# Editing a minibinder against the UPF0179 protein ENM91_05870

The target was the UPF0179 protein ENM91_05870 from Thermoprotei, or possibly one domain of it. Its binding site consisted mostly of strands and loops, with exposed aromatic side chains and accessible backbone.

Target sequence: MEVIKTLVSKYVAKPGYRFVFSGELPECARCRFRSACVSKLKVGRVYEVVKVYGIVNRCPALGEVLTVDVELAKVEVALSAKSSIEGAITTYRHIACRTPCRYSELCRSPWITDGSKVKVLAVLGKLDCAAGKDVFKAVVVQA

Starting binder, 67 residues: QIKVPNRPMSLEEAKKVVKEAAEKAGLKDVKVERVGQGIAIISKDEVIPVQFYKGRILSNDSKLERQ

Predicted complex (target, then binder):
């Protein structure tokens, strides 16, 4: 897993912080750290902080920011049986379902955009789907 | 547990909603700050990150419950 250095707000600079990178803020256009902060991050990717450094800098939008290492986040999702192959790269598709249930955020992930390529890191088992669909809980990372 | 809506809203509405939810859950001296594309609930004893993406609050912390 590639480790990427970036800057995050002091308020959330801790291991385990997860965020979706949504691009530069308007203030980044005048920030001397622009390229170091956002150059290796990709819009729509989910990152997680894995290491925090003691180096403090100032962001025009966010105030104090700390240097951190991030990786692409490992996200739990529901996959169809056909897509539930450990080690495979597949396209994440929302599971079409009209029945509300406790698994809805696995089937329609708020983290992983429908149509995104993901690598299946682990298949954790079949979900007890209220609609009777053949779906599995899996850990994925965006590819 | 801080109970937040699972519906579309603006970032400004999200700030108001999460501040009110944190106060209702008993947190003291609550403020809400932008932390990139999201926000954080800052209280006397803790900082709770709140992701905001494509007009929705995301749950990133066990202290948050989306409703």
């Amino acid at each position: 897993m590639e480790v990427i250095k970036t800057l995050v707000s002091k308020y959330v600079a801790k291991p385990g912080y997860r965020f979706v990178f949504s691009g530069e803020l308007p203030e980044c256009a005048r920030c001397r750290f622009r390229s170091a902060c956002v150059s290796k991050l990709k819009v729509g990717r989910v990152y997680e902080v894995v290491k925090v450094y003691g180096i403090v800098n100032r962001c025009p939008a966010l105030g104090e920011v700390l240097t951190v290492d991030v990786e692409l986040a490992k996200v739990e999702v529901a996959l169809s049986a056909k897509s539930s192959i450990e080690g495979a790269i597949t396209t994440y598709r929302h599971i079409a379902c009209r029945t509300p249930c406790r698994y809805s955020e696995l089937c329609r992930s708020p983290w992983i955009t429908d149509g995104s390529k993901v690598k299946v890191l682990a298949v954790l088992g079949k979900l007890d789907c209220a609609a009777g669909k053949d779906v599995f809980k899996a850990v994925v990372v965006q590819a | 547990q801080i109970k937040v809506p699972n519906r579309p809203m603006s970032l400004e509405e999200a700030k108001k909603v999460v501040k009110e939810a944190a106060e209702k859950a008993g947190l003291k001296d609550v403020k809400v700050e932008r932390v990139g594309q999201g926000i954080a609930i800052i209280s006397k004893d803790e900082v709770i990150p709140v992701q905001f993406y494509k007009g929705r609050i995301l749950s990133n912390d066990s202290k948050l419950e989306r409703q």

All structures were predictions, and every verdict on binding was computed from their interfaces rather than measured. Each design was made from the running best, and its edits were kept only if it came out ahead.

## G to M at position 36, P to V at 49, S to V at 59

Binder P49 rested on target Y17, while the loop residues G36 and S59 grazed target L25 and L62, and W111, respectively. This design was a predicted regression from the running best. M36 packed on target L62 and V49 on V12 and Y17, but binder Q37 left L25 and Q51 left W111. The added bulk may have displaced neighbouring contacts.

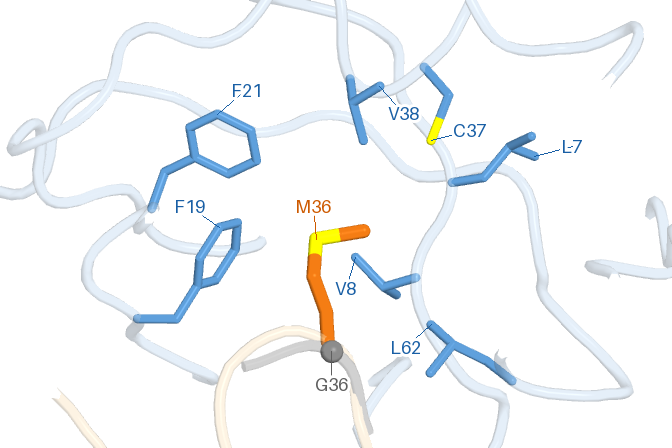
G to M at position 36 near target F19, F21 and L62, with the old side chain gray, the new one orange and target residues blue. Dashes in these pictures mark polar contacts in a single prediction; a bond that most other predictions lack is treated as absent in the text.

## A to V at position 40, L to A at 58, R to E at 66

Binder A40 brushed target Y11 and V12, L58 packed on P110 and W111, and R66 formed a salt bridge with E105. The predicted affinity trailed that of the running best. No reliable pose emerged. Shrinking the leucine plausibly cost hydrophobic contact, though the charge reversal or larger valine could also have mattered.

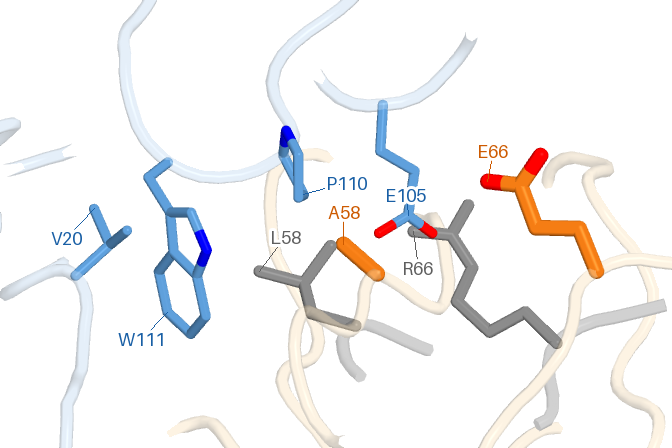
L to A at position 58 and R to E at 66, with target E105, P110 and W111.

## Y to D at position 53, K to Q at 54, R to N at 66

Binder Y53 lay against target V20, K54 had no stable partner, and R66 paired with target E105. With these edits, modelled binding appeared diminished. The binder could not be placed confidently. Aspartate seemed a poor substitute for a ring covering valine, but it was not tested alone.

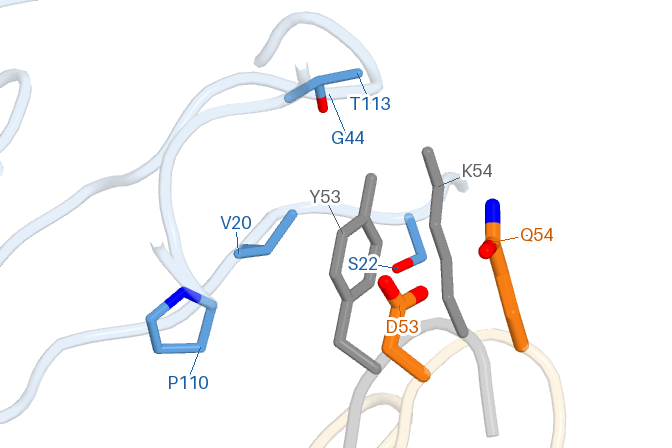
Y to D at position 53 and K to Q at 54, with target V20, S22 and T113.

## Q to H at position 37

Binder Q37, in a loop, hydrogen bonded to the backbone of target S22 and G23 and packed on S22 and L25. The prediction was essentially no change from the running best. H37 kept the packing and the G23 bond, so its polar ring apparently covered much of glutamine's job.

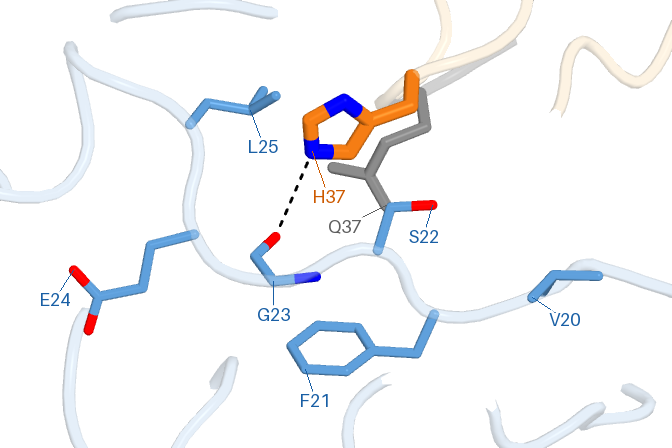
Q to H at position 37, with target S22, G23 and L25.

## Q to E at position 37

This edit put a charge on the same binder glutamine beside target S22, G23 and L25. The computed affinity roughly equalled that of the running best. E37 hydrogen bonded to target S22 through both backbone and side chain, and packed on F19 and F21. The new contacts probably offset those lost.

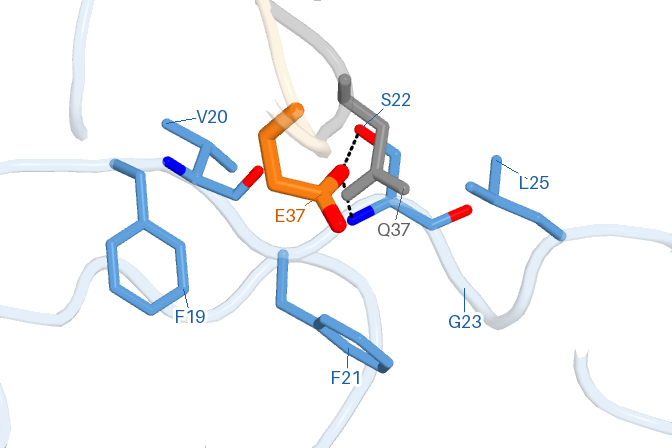
Q to E at position 37, with target F19, F21 and S22.

## I to D at position 42, Y to R at 53, L to R at 58

These binder strand residues packed on target Y11, V20, and P110 with W111, respectively. In the presence of the edits, predicted binding was weaker. There was no dependable pose. Each edit put a charge against a largely nonpolar surface, likely a costly place to shed water.

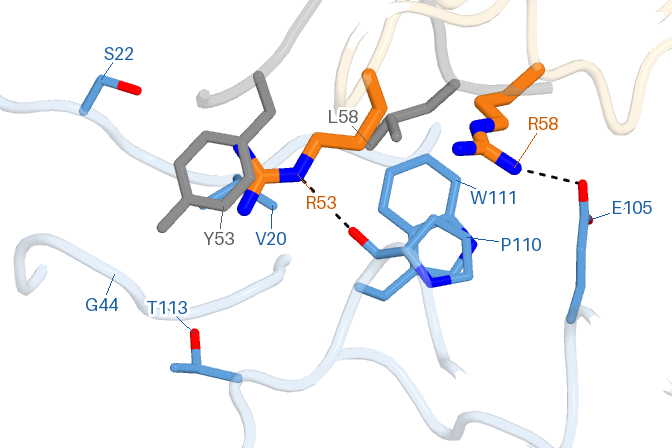
Y to R at position 53 and L to R at 58, with target V20, P110 and W111.

## K to Q at position 31, A to G at 40, L to M at 58

Binder K31 and A40 lightly touched target Y11, with A40 also near V12, and L58 sat on P110 and W111. The result was a predicted step back from the running best. The complex had no well-defined arrangement. Glycine may have loosened the binder strand, but the contacts offered no explanation.

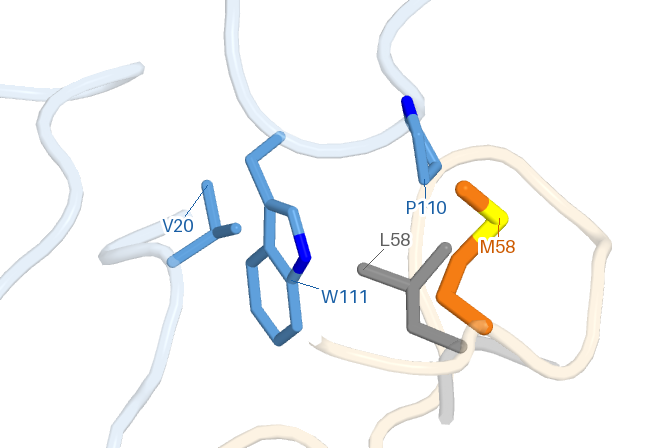
L to M at position 58, laid onto the earlier design's pose, with target V20, P110 and W111.

## P to D at position 49

Binder P49 packed on target Y17 from a strand. The expected affinity conferred by aspartate about matched that of the running best. D49 still met Y17, although binder N60 lost its contacts with target R18 and W111. Proline's ring therefore seemed dispensable.

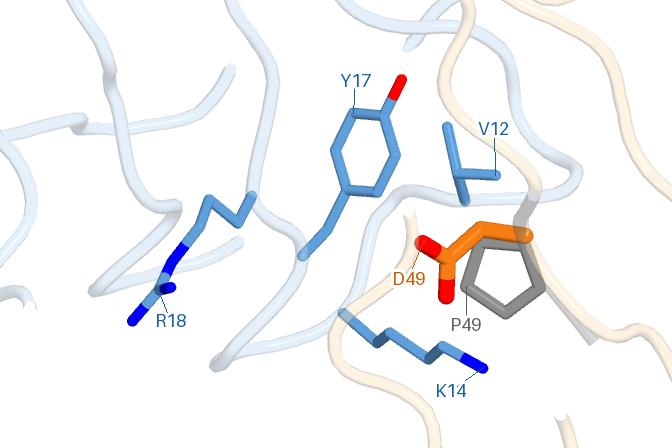
P to D at position 49, with target K14 and Y17.

## L to M at position 58, N to Q at 60, R to Q at 66

Binder L58 covered target P110 and W111, N60 touched W111 and bonded to the R18 backbone, and R66 paired with E105. Modelled binding appeared largely unaffected. Q60 kept asparagine's contacts, M58 held only P110, and Q66 had no lasting partner. The salt bridge looked expendable, and methionine alone seemed unlikely to explain the earlier lost pose.

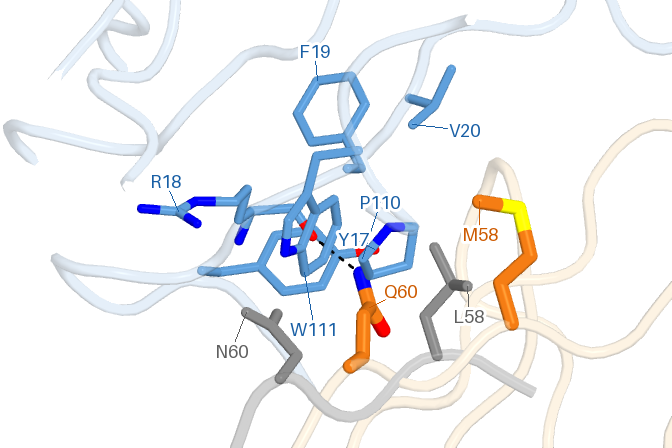
N to Q at position 60 and L to M at 58, with target R18, P110 and W111.

## K to L at position 31, G to V at 36, Y to W at 53

Binder K31 skimmed target Y11, G36 skimmed L25 and L62, and Y53 packed on V20. This design was computed to be a regression from the running best. No convincing pose was found. Tryptophan may have been too large, or valine may have strained a loop that needed glycine's flexibility.

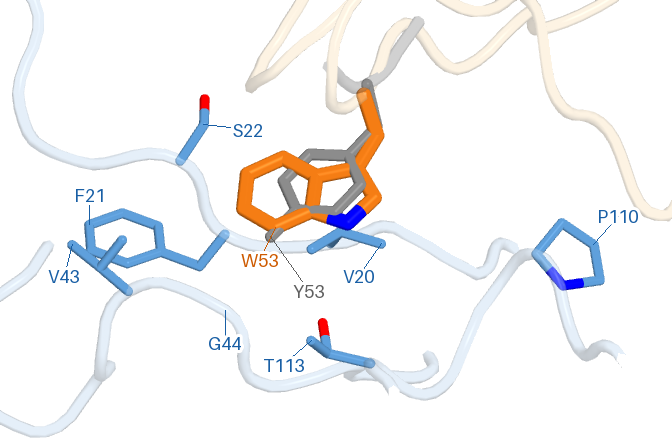
Y to W at position 53, with target V20, S22 and G44.

## N to F at position 6

Binder N6 sat in a loop, just within reach of target E105. The predicted affinity stayed about level with the running best. F6 found no consistent target contact, so the ring probably added nothing, and shifts around binder Q37 made little net difference.

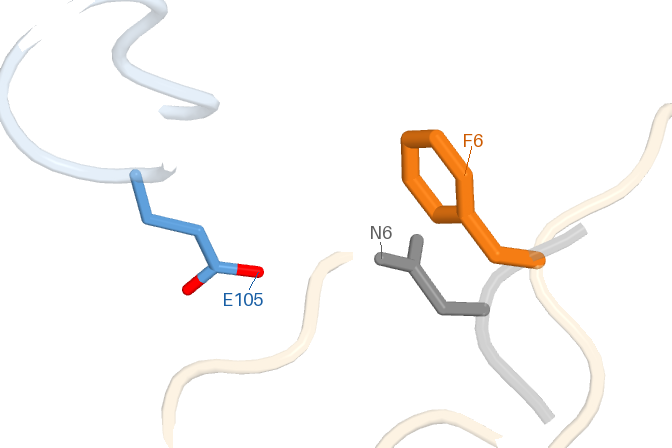
N to F at position 6, with target E105.

## L to I at position 58

Binder L58 packed on target P110 and W111. With isoleucine present, predicted binding appeared enhanced, and the edit was carried forward. I58 kept both partners, and binder K54 gained a hydrogen bond to target T113, although N60 lost its bond to the R18 backbone. Beta-branched side chains suit strands, so isoleucine may have seated this segment better.

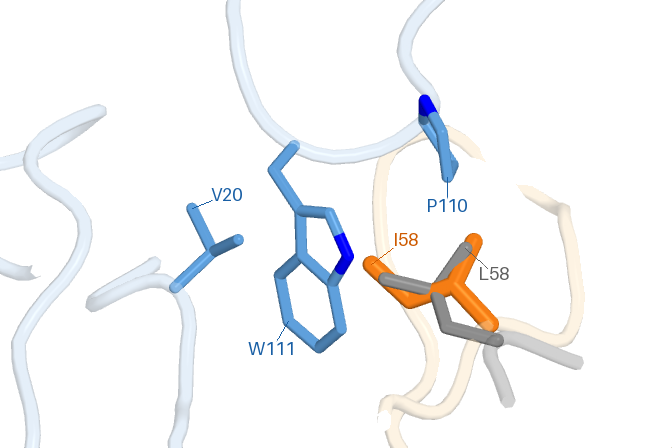
L to I at position 58, with target V20, P110 and W111.

## Q to N at position 51

In the running best, binder Q51 packed on target F19 and W111. Shortening it was a predicted improvement, and asparagine joined I58 in the running best. N51 stayed on W111 and hydrogen bonded to the target's R18 backbone, while binder V47 gained a backbone bond to target K14. The shorter amide plausibly let the strand settle closer.

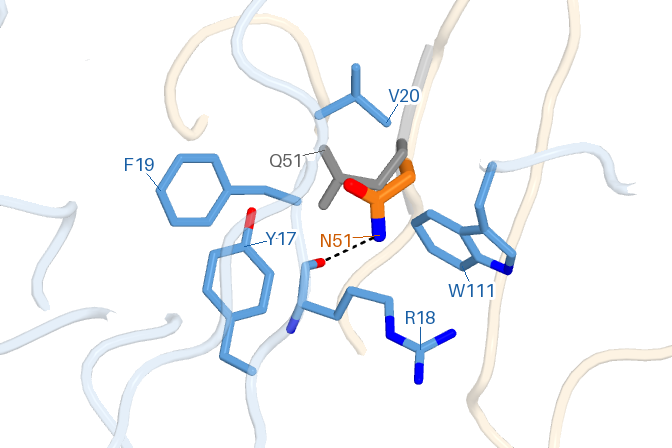
Q to N at position 51, with target R18, F19 and W111.

## N to Q at position 51, F to Y at 52, R to V at 66

Binder N51 engaged the target's R18 backbone and W111, F52 had no regular partner, and R66 paired with E105. The modelled affinity fell far below that of the running best. Q51 made only glancing contacts, and neither Y52 nor V66 engaged the target. The bonds to target K14 and T113 vanished, as did binder I58's packing on W111. Undoing the asparagine edit likely contributed, though it may not explain the whole drop.

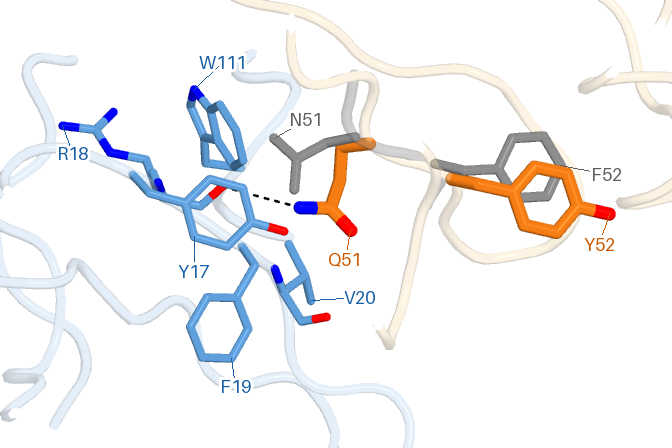
N to Q at position 51 and F to Y at 52, with target R18, V20 and W111.

## E to V at position 33, R to E at 34, R to V at 66

Binder E33 packed on target Y11, R34 paired with E27 and touched L62, and R66 paired with E105. Predicted binding appeared greatly enhanced, and all three edits were kept. V33 packed on Y11, while E34 and V66 merely grazed L62 and E105. Valine may have suited the aromatic surface better than glutamate, but the contacts did not explain so large a gain with the salt bridges gone, and no edit could be credited alone.

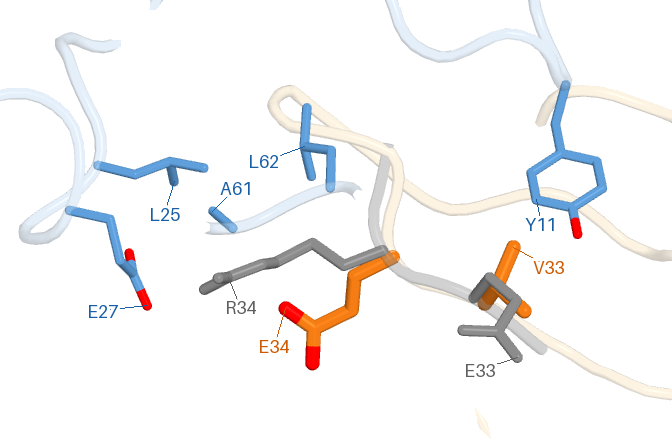
R to E at position 34 and E to V at 33, with target Y11, E27 and L62.

## E to K at position 34, I to S at 42, V to Y at 66

Binder E34 and V66 lay loosely beside target L62 and E105, and I42 packed on Y11. The prediction was a large regression from the running best. K34 packed on target L25 and L62 and Y66 on E105, but S42 hardly reached Y11, and binder Q37 slid off F19 and F21. The new packing apparently could not replace those aromatic contacts.

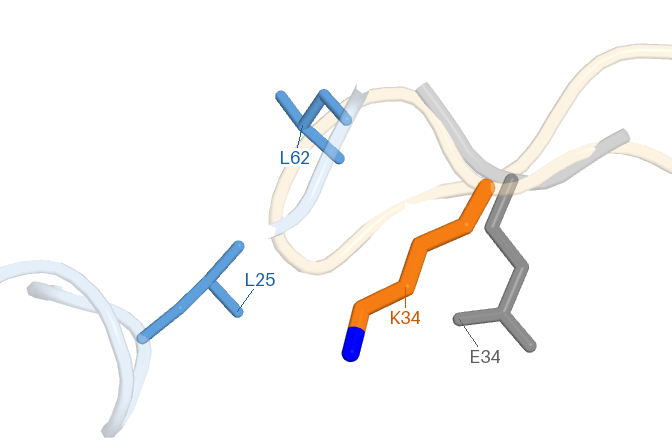
E to K at position 34, with target L25 and L62.

## E to A at position 34, K to M at 54, N to H at 60

Binder E34 and K54 only brushed target L62 and T113, and N60 packed on R18 and W111. The computed affinity trailed that of the running best. A34 and H60 kept their predecessors' contacts, and M54 had none that persisted. Such small changes did not account for the decline, though removing charges may have mattered.

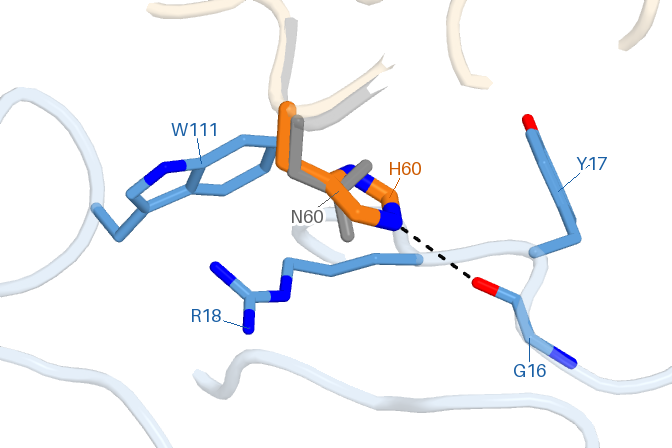
N to H at position 60, with target R18 and W111.

## E to I at position 34, P to L at 49, Y to N at 53

Binder E34 grazed target L62, P49 packed on K14 and Y17, and Y53 covered V20. With these edits, modelled binding appeared greatly diminished. No trustworthy pose remained. Losing the tyrosine was a plausible cause, as was crowding by leucine.

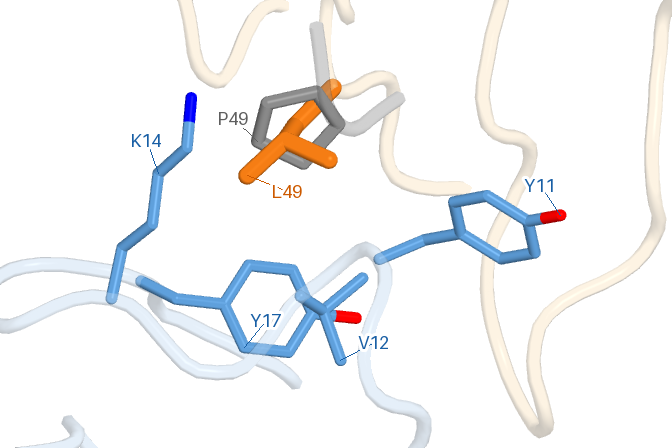
P to L at position 49, with target K14 and Y17.

## The overall best design

The best design carried E to V at position 33, R to E at 34, Q to N at 51, L to I at 58 and R to V at 66. It had a confidently modelled interface and was predicted to bind far better than the start.

Final sequence: QIKVPNRPMSLEEAKKVVKEAAEKAGLKDVKVVEVGQGIAIISKDEVIPVNFYKGRIISNDSKLEVQ

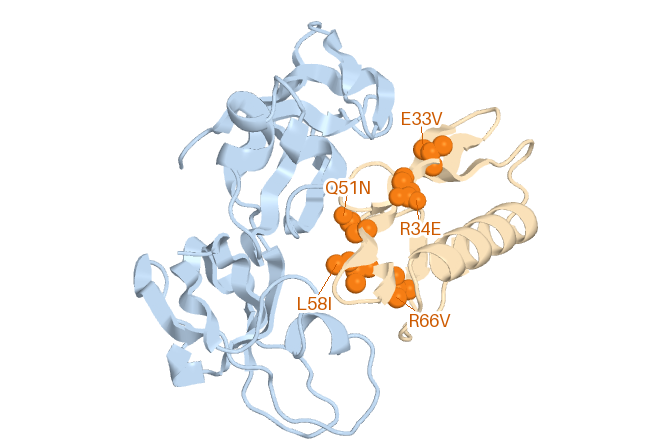
The final complex, with the target pale blue, the binder pale orange and side chains that differ from the start as orange spheres.

## What this target wanted from a binder

The predictions favored nonpolar cover for target Y11, supplied by binder V33, V35, I42 and V47, and isoleucine at binder position 58 against target P110 and W111. They also favored polar side chains that reached the target's backbone: a short amide at 51 for R18, and glutamine at 37 for S22 and G23, where histidine or glutamate did about as well in the starting binder. Binder P49 on target Y17 and N60 on W111 completed the interface, with aspartate and glutamine, respectively, tolerated early on.

Tyrosine at binder position 53, over target V20, looked worth keeping, since every design replacing it lost its pose. Designs that altered G36, A40, I42 or the acquired E34 also fared worse, although all of this evidence came from combined edits. The predictions argued against charges on the nonpolar contacts at 42, 53 and 58, and gave little reason to preserve the salt bridges to target E27 and E105.